The surface this antibody covers on its target, the bacterial protein HicB, combines strands, the loops beside them and helices. It is rich in acidic side chains, with greasy ones scattered among them. HicB is best known as the antitoxin of HicAB toxin–antitoxin systems.

Every structure and every outcome here is computed rather than measured, so whether any design really binds is unknown.

Target, HicB: MKHKGYEAVIKYSDEDETFIGEVINTSDILVFDGETVDEVRISFVSVVNEYLEDCEKEGKKPQKPFSGKFMTRINPALHQNIFVKARKTGVSLNKFVEKALEEKLSA

Starting antibody, heavy-chain and light-chain variable domains: VH: QVQLVQSGAEVKKPGSSVKVSCKSSGGDFYLLTISWVRQAPGQGLDWMGGIVVYNGAAAYAQKFQGRVTISADIFSNTAYMELNSLTSEDTAVYFCARSFATYRQLTMRVWGQGTTVTVSS VL: QSALTQPPAVSGTPGQRVTISCSGSDSNIGRGYVNWYQQFPGTAPKLLIYSDNFRRSVVPDRFSGSKSGTSASLAISGLQSEDEAEYYCAAFDSSLKIAVFGGGTQLTVL

Backbone model:
């Protein structure tokens, strides 16, 4: 599903008894929902249009595909453990995390 | 089969605090907004506040600003609402509800069973 | 004191069509989307109508929503005794950046 260069994937949520859509080609979280194909498409178009309108009004540039920078939230104990292990092996935390992500993708 | 399961009923004294939990089953907790809505006996629904889970951004109704704190723990799929400086006017049923973090929308599709908080001396 | 205004009570007889109104402002109903919730005594609210007029698939088609300007309406055709409940409209308010509810309407089926 595509609108103004944004692409979304659709899945069904049993928990909410609705289809949920997520935009996949931006780092901003844009989600939408609807119980029929027509409702989902209307919601997608509305969410993208409103996002772009707000970006213009606030003087923000709309998010583009992937810069290599992103924010995550992880368990504090895990954060401490990977920090210590990266130091012990002589690599930055960033490089340690990047390597781990590469290994997960190759699995 | 989807559930928002809230912590049990509480009896509190004036001036104390209460913290209610709301555990969401299923996936996609990261994509949710969790709202807290209360209902005093014989009264209507009163939206207290909500949290966008993925970024931790919370918003509160003016009536509760300064007394309420809403948080979420993505690892346990649990949201919390803490209300401080309780008075007898805070006696109510407290509901959590989930919506997708859809831009400029709060469609509360699934509601918890409610938690009764009674404030009495 | 509710940002959205509903009549406190509405009644009808089985088979009738009843309408519950919801009045708001430009910053909520005017710019946003209206949801309708049904609540039976002692239970949590349930979503009936979302995005002004989209009906939940599990909700009977005799329930319908509409919006015009800063007002919204829930219509129930072919009224049944099981429809006796409290009904709330809700909308996102773009000025306050929060959700707002109507005061609720008790529907009685005579």
């Amino acid at each position: 599903m595509k609108h103004k260069g944004y692409e979304a994937v659709i899945k069904y949520s049993d928990e909410d008894e609705t289809f949920i859509g997520e935009v996949i080609n931006t780092s901003d979280i844009l989600v939408f929902d609807g119980e029929t194909v027509d409702e989902v498409r209307i919601s997608f178009v509305s969410v993208v249009n409103e996002y772009l309108e707000d970006c213009e009004k606030e003087g923000k540039k709309p998010q583009k595909p992937f810069s290599g920078k992103f924010m995550t939230r992880i368990n504090p104990a895990l954060h401490q453990n990977i920090f210590v292990k990266a130091r012990k092996t002589g690599v930055s935390l960033n490089k340690f995390v990047e390597k781990a992500l590469e290994e997960k993708l190759s699995a | 089969q989807v559930q928002l399961v809230q912590s049990g009923a509480e009896v509190k004294k004036p001036g104390s605090s209460v913290k209610v939990s709301c555990k969401s089953s299923g996936g996609d907790f990261y994509l949710l907004t969790i709202s807290w809505v209360r209902q005093a006996p014989g009264q209507g629904l009163d939206w207290m506040g909500g949290i966008v889970v993925y970024n931790g951004a919370a918003a509160y109704a003016q009536k509760f600003q300064g007394r309420v704190t809403i948080s979420a723990d993505i690892f346990s799929n649990t949201a919390y609402m803490e209300l401080n400086s309780l008075t007898s006017e805070d006696t109510a049923v407290y509901f959590c509800a989930r919506s997708f973090a859809t831009y400029r929308q709060l469609t509360m599709r699934v509601w918890g069973q409610g938690t009764t908080v009674t404030v009495s001396s | 004191q509710s940002a959205l205004t509903q009549p406190p009570a509405v009644s009808g007889t089985p088979g009738q069509r009843v309408t519950i109104s919801c009045s708001g402002s430009d910053s909520n109903i005017g710019r946003g989307y209206v949801n309708w919730y049904q609540q039976f005594p002692g239970t949590a609210p349930k979503l009936l109508i979302y995005s002004d007029n989209f009906r939940r698939s599990v909700v009977p088609d005799r329930f319908s929503g509409s919006k015009s300007g800063t007002s919204a309406s829930l219509a129930i055709s072919g009224l049944q005794s099981e429809d006796e409940a409290e009904y709330y409209c809700a909308a996102f308010d773009s000025s306050l950046k929060i959700a707002v509810f109507g005061g609720g309407t008790q529907l009685t089926v005579l």

Numbering runs sequentially along each chain. The starting design is the first parent sequence, and each mutant is compared with the parent sequence of its moment.

## Mutant 1: heavy-chain 98 and 104

Q: In which direction do heavy-chain R98H and R104L together push predicted binding?

A: Downward, so the parent sequence stays. Both arginines sit in CDR-H3. Arg98 forms a salt bridge with target Asp16, while Arg104 forms one with target Asp54 and packs on target Glu50. The model offers no reliable placement for the mutant, so its new contacts can't be read. A likely reason is weakened charge pairing, since leucine has no charge and histidine is often neutral. The mutations are not separated here.

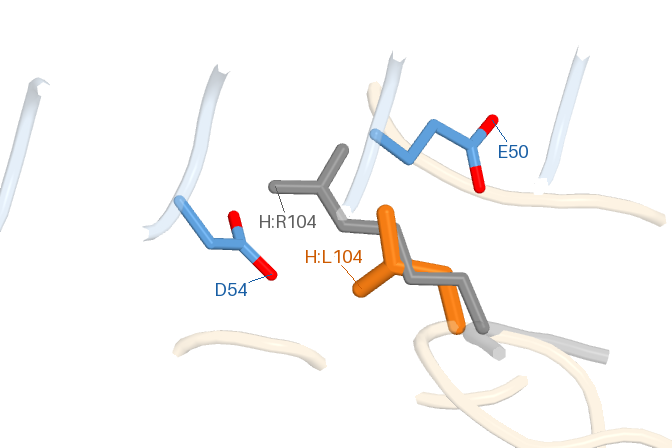
Close-up of heavy-chain R104L near target Glu50 and Asp54, with the old side chain in gray, the new one in orange and the target's residues in blue. Dashes in these pictures mark polar contacts in a single prediction; the text goes by what most predictions agree on, which may be fewer bonds.

## Mutant 2: heavy-chain 30 and 109

Q: So if I introduce heavy-chain Y30R and R109H, does predicted binding go down?

A: No, it holds steady, and the parent sequence is kept. In CDR-H1, Tyr30 packs on target Ile29, but Arg30 finds no lasting partner. In CDR-H3, Arg109 packs on target Thr18 and forms salt bridges with target Asp33 and Glu35; His109 keeps only a hydrogen bond to Asp33. Elsewhere, light-chain Arg31 gains a salt bridge with target Glu53, which perhaps offsets some of the loss.

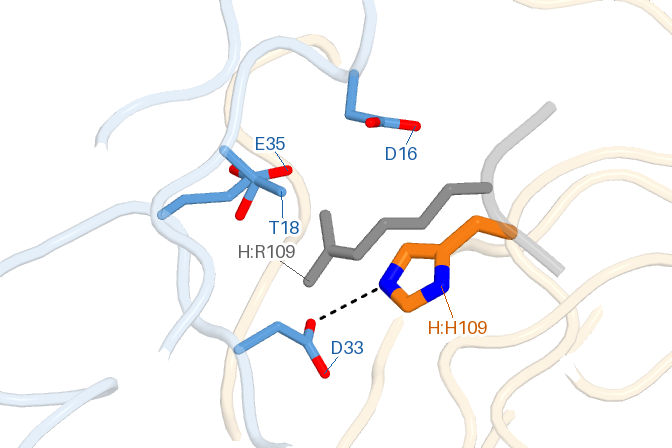
Close-up of heavy-chain R109H near target Asp16, Thr18, Asp33 and Glu35.

## Mutant 3: heavy-chain 101 and light-chain 56

Q: Is the mutant with heavy-chain A101F and light-chain R56Y a predicted improvement over the parent sequence?

A: No, it's a large step backward, and neither mutation is kept. Ala101, in CDR-H3, only grazes target Val31. Arg56, in CDR-L2, forms salt bridges with target Glu17 and Glu35. The mutant has no dependable modelled pose. Tyrosine brings no charge to answer those two glutamates, which may be part of the trouble, but the bulkier Phe101 could matter as much.

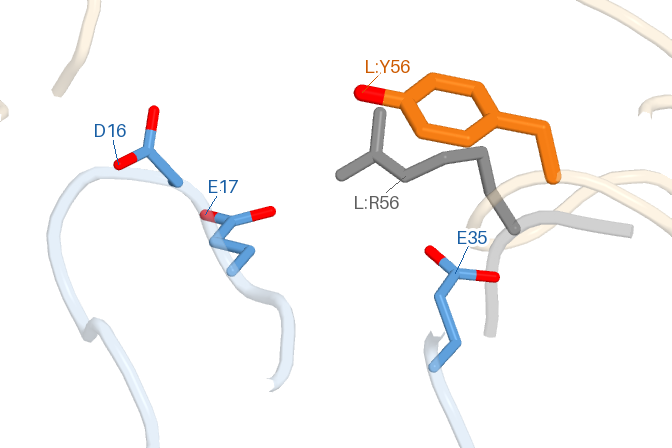
Close-up of light-chain R56Y near target Asp16, Glu17 and Glu35.

## Mutant 4: heavy-chain 100 and 109

Q: I would be grateful to learn whether the mutant with heavy-chain F100I and R109T is expected to keep, gain or lose binding to the target.

A: Likely to lose binding, and by a lot; the parent sequence stands. Phe100, in CDR-H3, packs on target Asp16, Thr18, Ile20 and Asp33. Arg109 forms its salt bridges with target Asp33 and Glu35. No trustworthy arrangement emerges for the mutant. Both replacements are smaller, so they probably fill less of the space, though the pair doesn't show which one costs more.

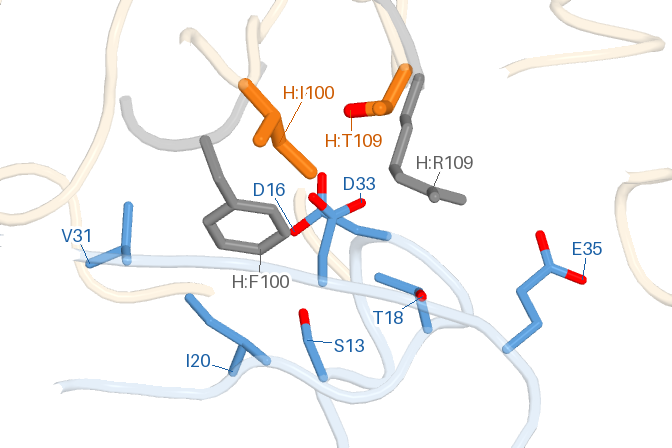
Close-up of heavy-chain F100I and R109T, with the mutant laid onto the earlier design's pose, near target Ser13, Asp16, Thr18, Ile20, Val31, Asp33 and Glu35.

## Mutant 5: heavy-chain 98 and light-chain 31

Q: Is the predicted binding of the antibody to the target lower or higher after heavy-chain R98W and light-chain R31E?

A: Far lower, and the parent sequence is unchanged. Heavy-chain Arg98 holds its salt bridge with target Asp16. Light-chain Arg31, in CDR-L1, lies close to target Lys57, which has the same charge, so R31E looks reasonable on paper. The model can't place this mutant with confidence. Tryptophan is large but uncharged, so it probably can't replace arginine opposite Asp16. What R31E does by itself remains unknown.

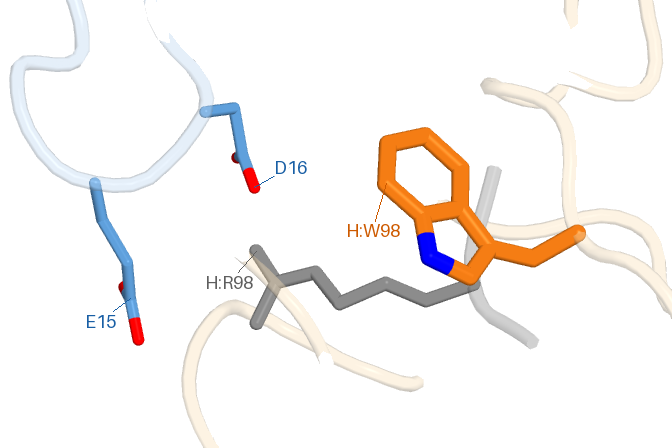
Close-up of heavy-chain R98W near target Glu15 and Asp16.

## Mutant 6: heavy-chain 98 and 109

Q: Heavy-chain R98S with R109L: keep or toss, going by predicted binding?

A: Toss; binding is predicted to worsen greatly, and the parent sequence carries on. Together the two arginines form salt bridges with target Asp16, Asp33 and Glu35. Serine and leucine are both uncharged, so the likely cost is three acidic side chains left without those partners. The mutant's own pose is too uncertain to show what replaces them, or how the loss divides.

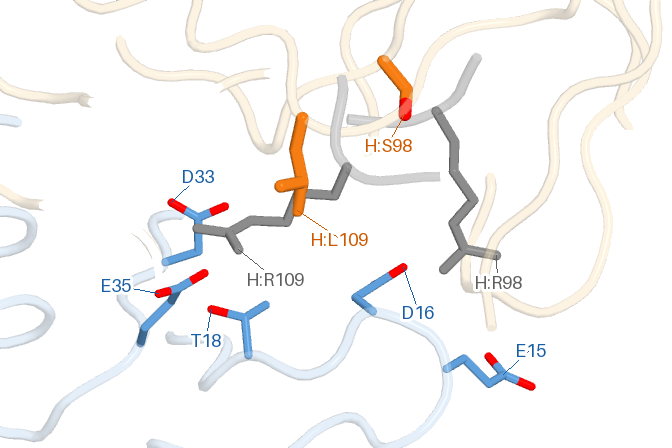
Close-up of heavy-chain R109L and R98S near target Glu15, Asp16, Thr18, Asp33 and Glu35.

## Mutant 7: light-chain 33 and 57

Q: In which direction do light-chain Y33H and S57K push predicted binding?

A: Upward, and both mutations carry forward in a new parent sequence. In CDR-L1, His33 keeps the hydrogen bond that Tyr33 made to target Glu50. In CDR-L2, Ser57 bonds to target Glu35 through both its backbone and its side chain; Lys57 keeps the backbone bond and packs on Glu35. A positive charge beside that glutamate may help. Some contacts disappear elsewhere, including the salt bridge from light-chain Arg56 to target Glu17, so the contacts explain the gain only in part.

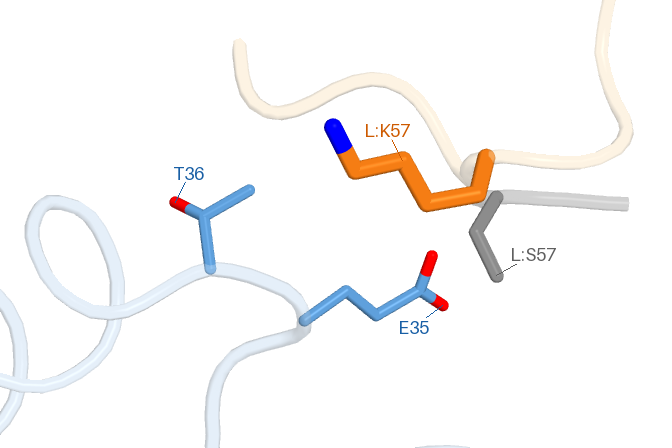
Close-up of light-chain S57K near target Glu35 and Thr36.

## Mutant 8: heavy-chain 98 and light-chain 54

Q: So if I introduce heavy-chain R98T and light-chain F54W, does predicted binding go down?

A: Yes, it drops, and the parent sequence stays. Heavy-chain Arg98 gives up its salt bridge with target Asp16 for an uncharged threonine, which plausibly hurts. Light-chain Phe54, in CDR-L2, packs on target Glu39 and Ile42. Tryptophan is also aromatic but larger, and with no firm pose for the mutant, its fit can't be judged.

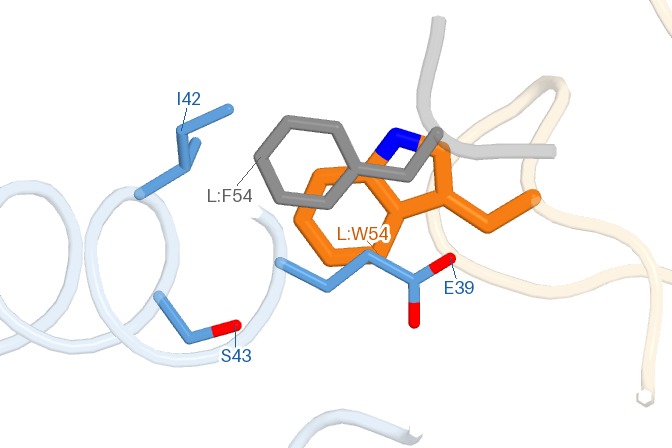
Close-up of light-chain F54W near target Glu39, Ile42 and Ser43.

## Mutant 9: heavy-chain 31 and 54

Q: Is the mutant with heavy-chain L31H and Y54R a predicted improvement over the parent sequence?

A: Yes, an improvement, and both mutations carry forward. In CDR-H1, Leu31 only brushes target Glu22 and Val31, whereas His31 hydrogen-bonds to Glu22. In CDR-H2, Tyr54 packs on target Ile29; Arg54 still does so and adds a salt bridge with Glu22. Nearby, Asn55 and Thr102 also gain contacts around Ile29 and Val31. Two polar groups now meet an acid that had little company, a plausible source of the gain.

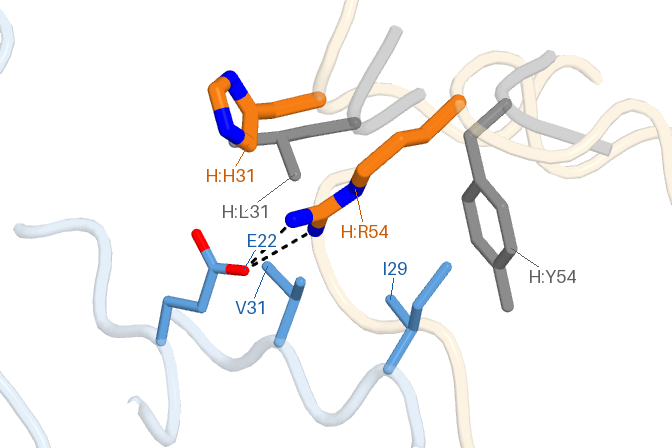
Close-up of heavy-chain Y54R and L31H near target Glu22, Ile29 and Val31.

## Mutant 10: heavy-chain 54, 55, 98 and 102

Q: I would be grateful to learn whether the mutant with heavy-chain R54G, N55V, R98D and T102A is expected to keep, gain or lose binding to the target.

A: Likely to lose binding, by a wide margin, so the parent sequence holds. Arg54 has its salt bridge with target Glu22, and Asn55 packs on target Ile29. Arg98 pairs with target Asp16, and Thr102 hydrogen-bonds to the backbone of target Ile29 and Val31. No clear pose survives the four mutations. Asp98 would put negative charge near Asp16, a probable handicap, but the individual costs can't be separated.

## Mutant 11: light-chain 55 and 97

Q: Is the predicted binding of the antibody to the target lower or higher after light-chain R55F and K97I?

A: Lower, and the parent sequence remains. Arg55, in CDR-L2, has only light contact with target Glu35 and Glu39, and Phe55 has much the same. Lys97, in CDR-L3, forms a salt bridge with target Glu58, while Ile97 has no steady contact. Losing that charge pair is the clearest visible change and may explain the drop, although R55F can't be cleared of blame.

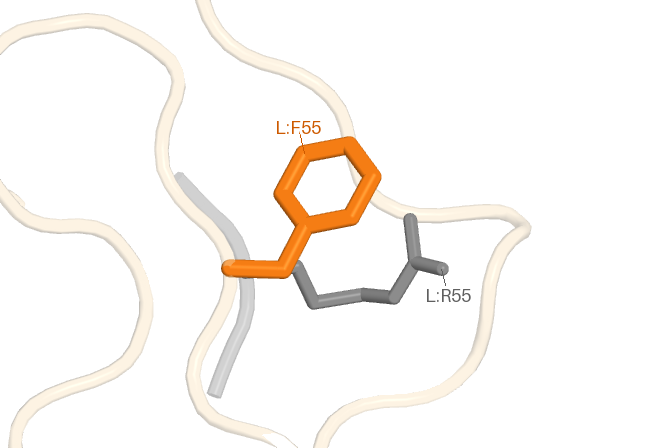
Close-up of light-chain R55F, with no target residue close enough to be drawn.

## Mutant 12: heavy-chain 102 and 103

Q: Heavy-chain T102S with Y103L: keep or toss, going by predicted binding?

A: Either. Binding is predicted to be unaffected, so the parent sequence is retained. Both residues are in CDR-H3. Thr102 bonds to the backbone of target Ile29 and Val31, while Ser102 just skims Val31. Tyr103 packs on target Glu50, Tyr51 and Asp54 and hydrogen-bonds to Asp54; Leu103 settles on nothing. Gln105 swaps packing on target Ser43 for packing on Val47. The contacts don't explain why so much can go at so little predicted cost.

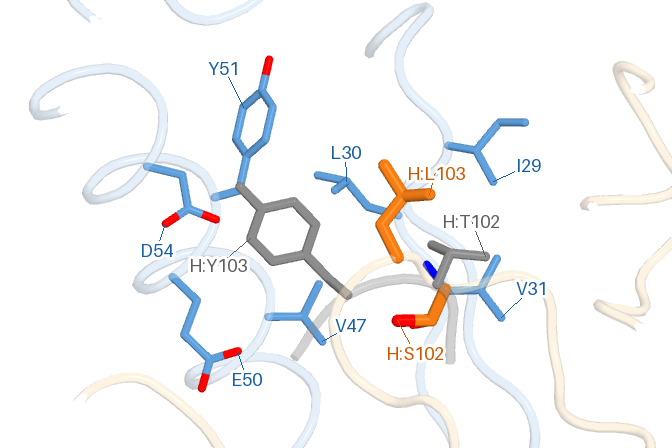
Close-up of heavy-chain T102S and Y103L near target Ile29, Leu30, Val31, Val47, Glu50, Tyr51 and Asp54.

## Mutant 13: heavy-chain 31 and 107

Q: In which direction do heavy-chain H31L and T107R push predicted binding?

A: Upward, and both mutations carry forward, which returns position 31 to its starting leucine. Leu31 gives up the hydrogen bond to target Glu22. In CDR-H3, Thr107 has no steady contact, but Arg107 forms a salt bridge with target Asp33 and hydrogen-bonds to that residue's backbone and to Ser43. This new charge pairing probably outweighs the loss at 31, though the two mutations weren't tried apart.

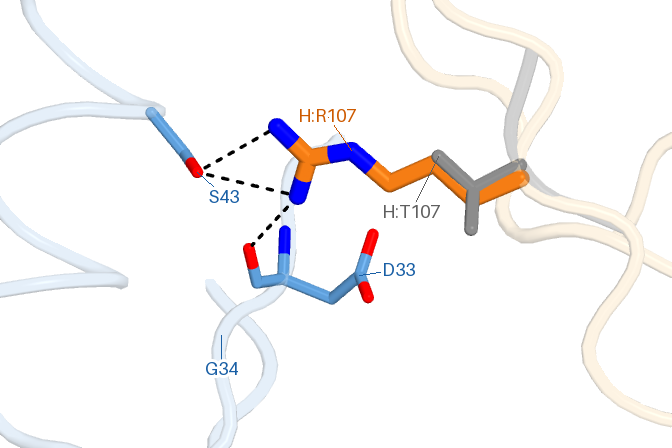
Close-up of heavy-chain T107R, with the old antibody laid onto the new pose, near target Asp33, Gly34 and Ser43.

## Mutant 14: heavy-chain 109 and light-chain 54

Q: So if I introduce heavy-chain R109L and light-chain F54L, does predicted binding go down?

A: Yes, it drops a long way, and the parent sequence stays. Heavy-chain Arg109 hydrogen-bonds to the backbone of target Asp16, packs on target Thr18 and forms a salt bridge with target Glu35. Leu109 merely skirts Asp33. Light-chain Leu54 still packs on target Glu39 but loses Ile42. Leucine can't replace arginine's charge, so R109L is a likely contributor, though not a proven sole cause.

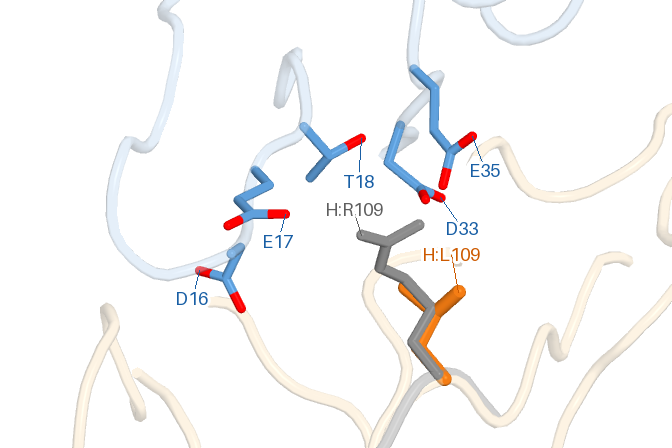
Close-up of heavy-chain R109L near target Asp16, Glu17, Thr18, Asp33 and Glu35.

## Mutant 15: heavy-chain 102 and 103, light-chain 52 and 94

Q: Is the mutant with heavy-chain T102N and Y103R plus light-chain D52N and S94D a predicted improvement over the parent sequence?

A: Yes, an improvement, and all four mutations carry forward. Heavy-chain Asn102 keeps Thr102's hydrogen bond to the backbone of target Val31 and packs on Val47. Arg103 trades Tyr103's wider packing for salt bridges with target Asp54 and Glu58. In CDR-L3, Asp94 forms a salt bridge with target Lys57, despite lying near Asp54. Light-chain position 52, in CDR-L2, has no steady contact before or after. The added charge pairs are a plausible reason, but no single mutation can claim the gain.

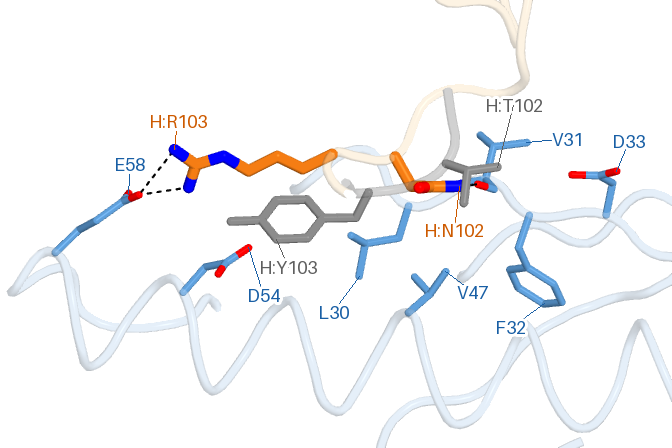
Close-up of heavy-chain Y103R and T102N near target Leu30, Val31, Phe32, Asp33, Val47, Asp54 and Glu58.

## Mutant 16: heavy-chain 31, 103 and 109, light-chain 55

Q: I would be grateful to learn whether the mutant with heavy-chain L31R, R103N and R109H plus light-chain R55S is expected to keep, gain or lose binding to the target.

A: Likely to lose binding, and heavily, so the parent sequence stays. Heavy-chain Arg31 gains a salt bridge with target Glu22 but lies near Lys11, which shares its charge, and Leu31's packing on Val31 is gone. Asn103 holds no steady contact, and His109 scarcely meets Asp16. Light-chain Ser55 changes little. One new salt bridge probably can't repay those lost at 103 and 109.

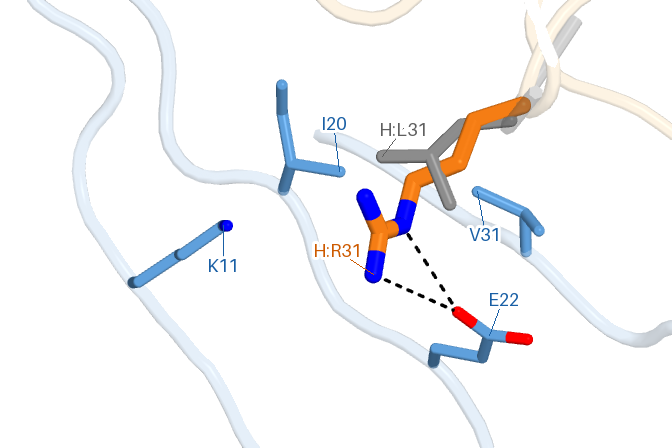
Close-up of heavy-chain L31R near target Lys11, Ile20, Glu22 and Val31.

## Mutant 17: heavy-chain 101 and 107

Q: Is the predicted binding of the antibody to the target lower or higher after heavy-chain A101Y and R107L?

A: Far lower, and the parent sequence is kept. Ala101 packs on target Val31 and shares a backbone-to-backbone hydrogen bond with it; Tyr101 only grazes Val31 and Phe32. Arg107 loses its salt bridge with target Asp33 and its bond to Ser43, since Leu107 barely reaches Asp33. New salt bridges from heavy-chain Asp28 to Lys11 and Arg104 to Glu53 don't rescue the mutant. Tyrosine's bulk may disturb the close backbone pairing, but R107L could be equally to blame.

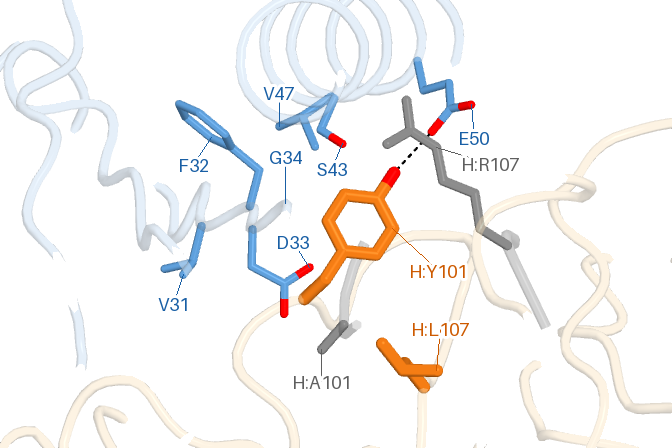
Close-up of heavy-chain A101Y and R107L near target Val31, Phe32, Asp33, Gly34, Ser43, Val47 and Glu50.

## Mutant 18: heavy-chain 102 and light-chain 54

Q: Heavy-chain N102F with light-chain F54A: keep or toss, going by predicted binding?

A: Toss; binding is predicted to worsen, and the parent sequence stands. Asn102 hydrogen-bonds to the backbone of target Val31 and packs on Val47, whereas Phe102 keeps no steady contact. Light-chain Ala54 still packs on target Glu39 but no longer on Ile42. Heavy-chain Arg104 gains a salt bridge with Glu53, yet the total falls. Phenylalanine's side chain can't make Asn102's hydrogen bond, a likely part of the cost.

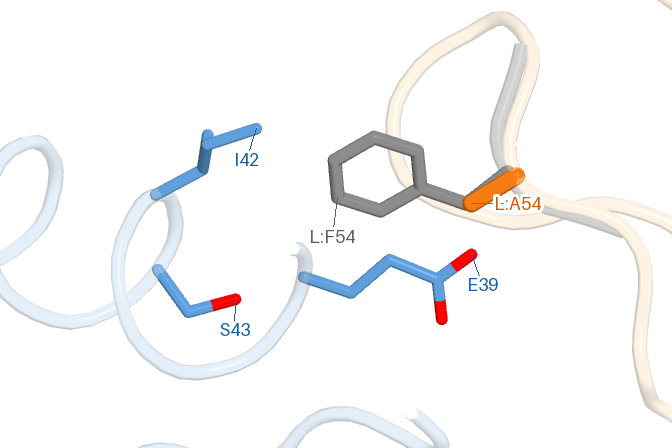
Close-up of light-chain F54A near target Glu39, Ile42 and Ser43.

## The design that stands

The best design overall is the mutant that brought in heavy-chain Asn102 and Arg103 with light-chain Asn52 and Asp94, on top of the earlier gains. It is predicted to be far better than the starting antibody.

Best design, heavy-chain and light-chain variable domains: VH: QVQLVQSGAEVKKPGSSVKVSCKSSGGDFYLLTISWVRQAPGQGLDWMGGIVVRNGAAAYAQKFQGRVTISADIFSNTAYMELNSLTSEDTAVYFCARSFANRRQLRMRVWGQGTTVTVSS VL: QSALTQPPAVSGTPGQRVTISCSGSDSNIGRGHVNWYQQFPGTAPKLLIYSNNFRRKVVPDRFSGSKSGTSASLAISGLQSEDEAEYYCAAFDDSLKIAVFGGGTQLTVL

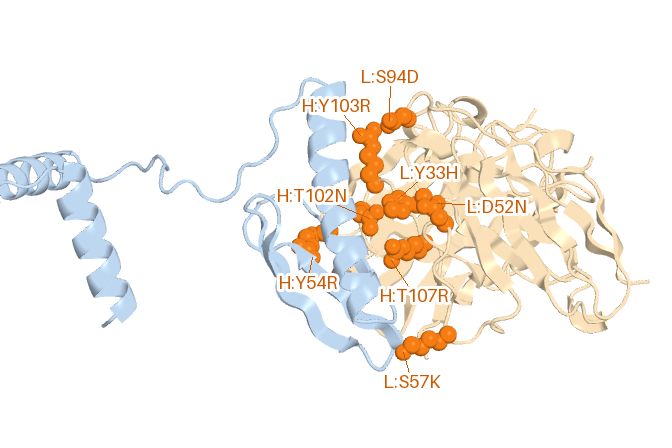
The whole final complex, with the target in pale blue, the antibody in pale orange and the side chains that differ from the start as orange spheres.

## What this target wants from a binder

Q: Which positions carry the interface, and what does each need?

A: The predictions favor arginines in CDR-H3 facing the target's acids. Heavy-chain Arg98 meets Asp16, and all five replacements tried there appear in losing mutants, though never alone. Arg109 serves Asp33 and Glu35; leucine and threonine accompany large losses, while histidine is neutral in one mutant and part of a large loss in another. Arg107 and Arg103 arrive with gains, beside Asp33 and Asp54, as does Arg54 in CDR-H2, beside Glu22.

Between these charges, the predictions favor an aromatic Phe100, a small Ala101 against Val31 and a polar Asn102. On the light-chain, they favor Phe54 over Glu39 and Ile42, Arg56 and Lys57 by Glu35, and Lys97 by Glu58. Asp94 suits Lys57, one of the target's few basic spots here.

Q: What is best avoided?

A: Uncharged or acidic side chains where an arginine meets an acid, and bulky aromatics at heavy-chain 101. Position 31 of the heavy-chain looks more forgiving, since both histidine and leucine appear in improved mutants. Most mutations were tried in company, so these are leanings rather than rules, and a contact count alone can mislead: T102S with Y103L loses several contacts at no predicted cost.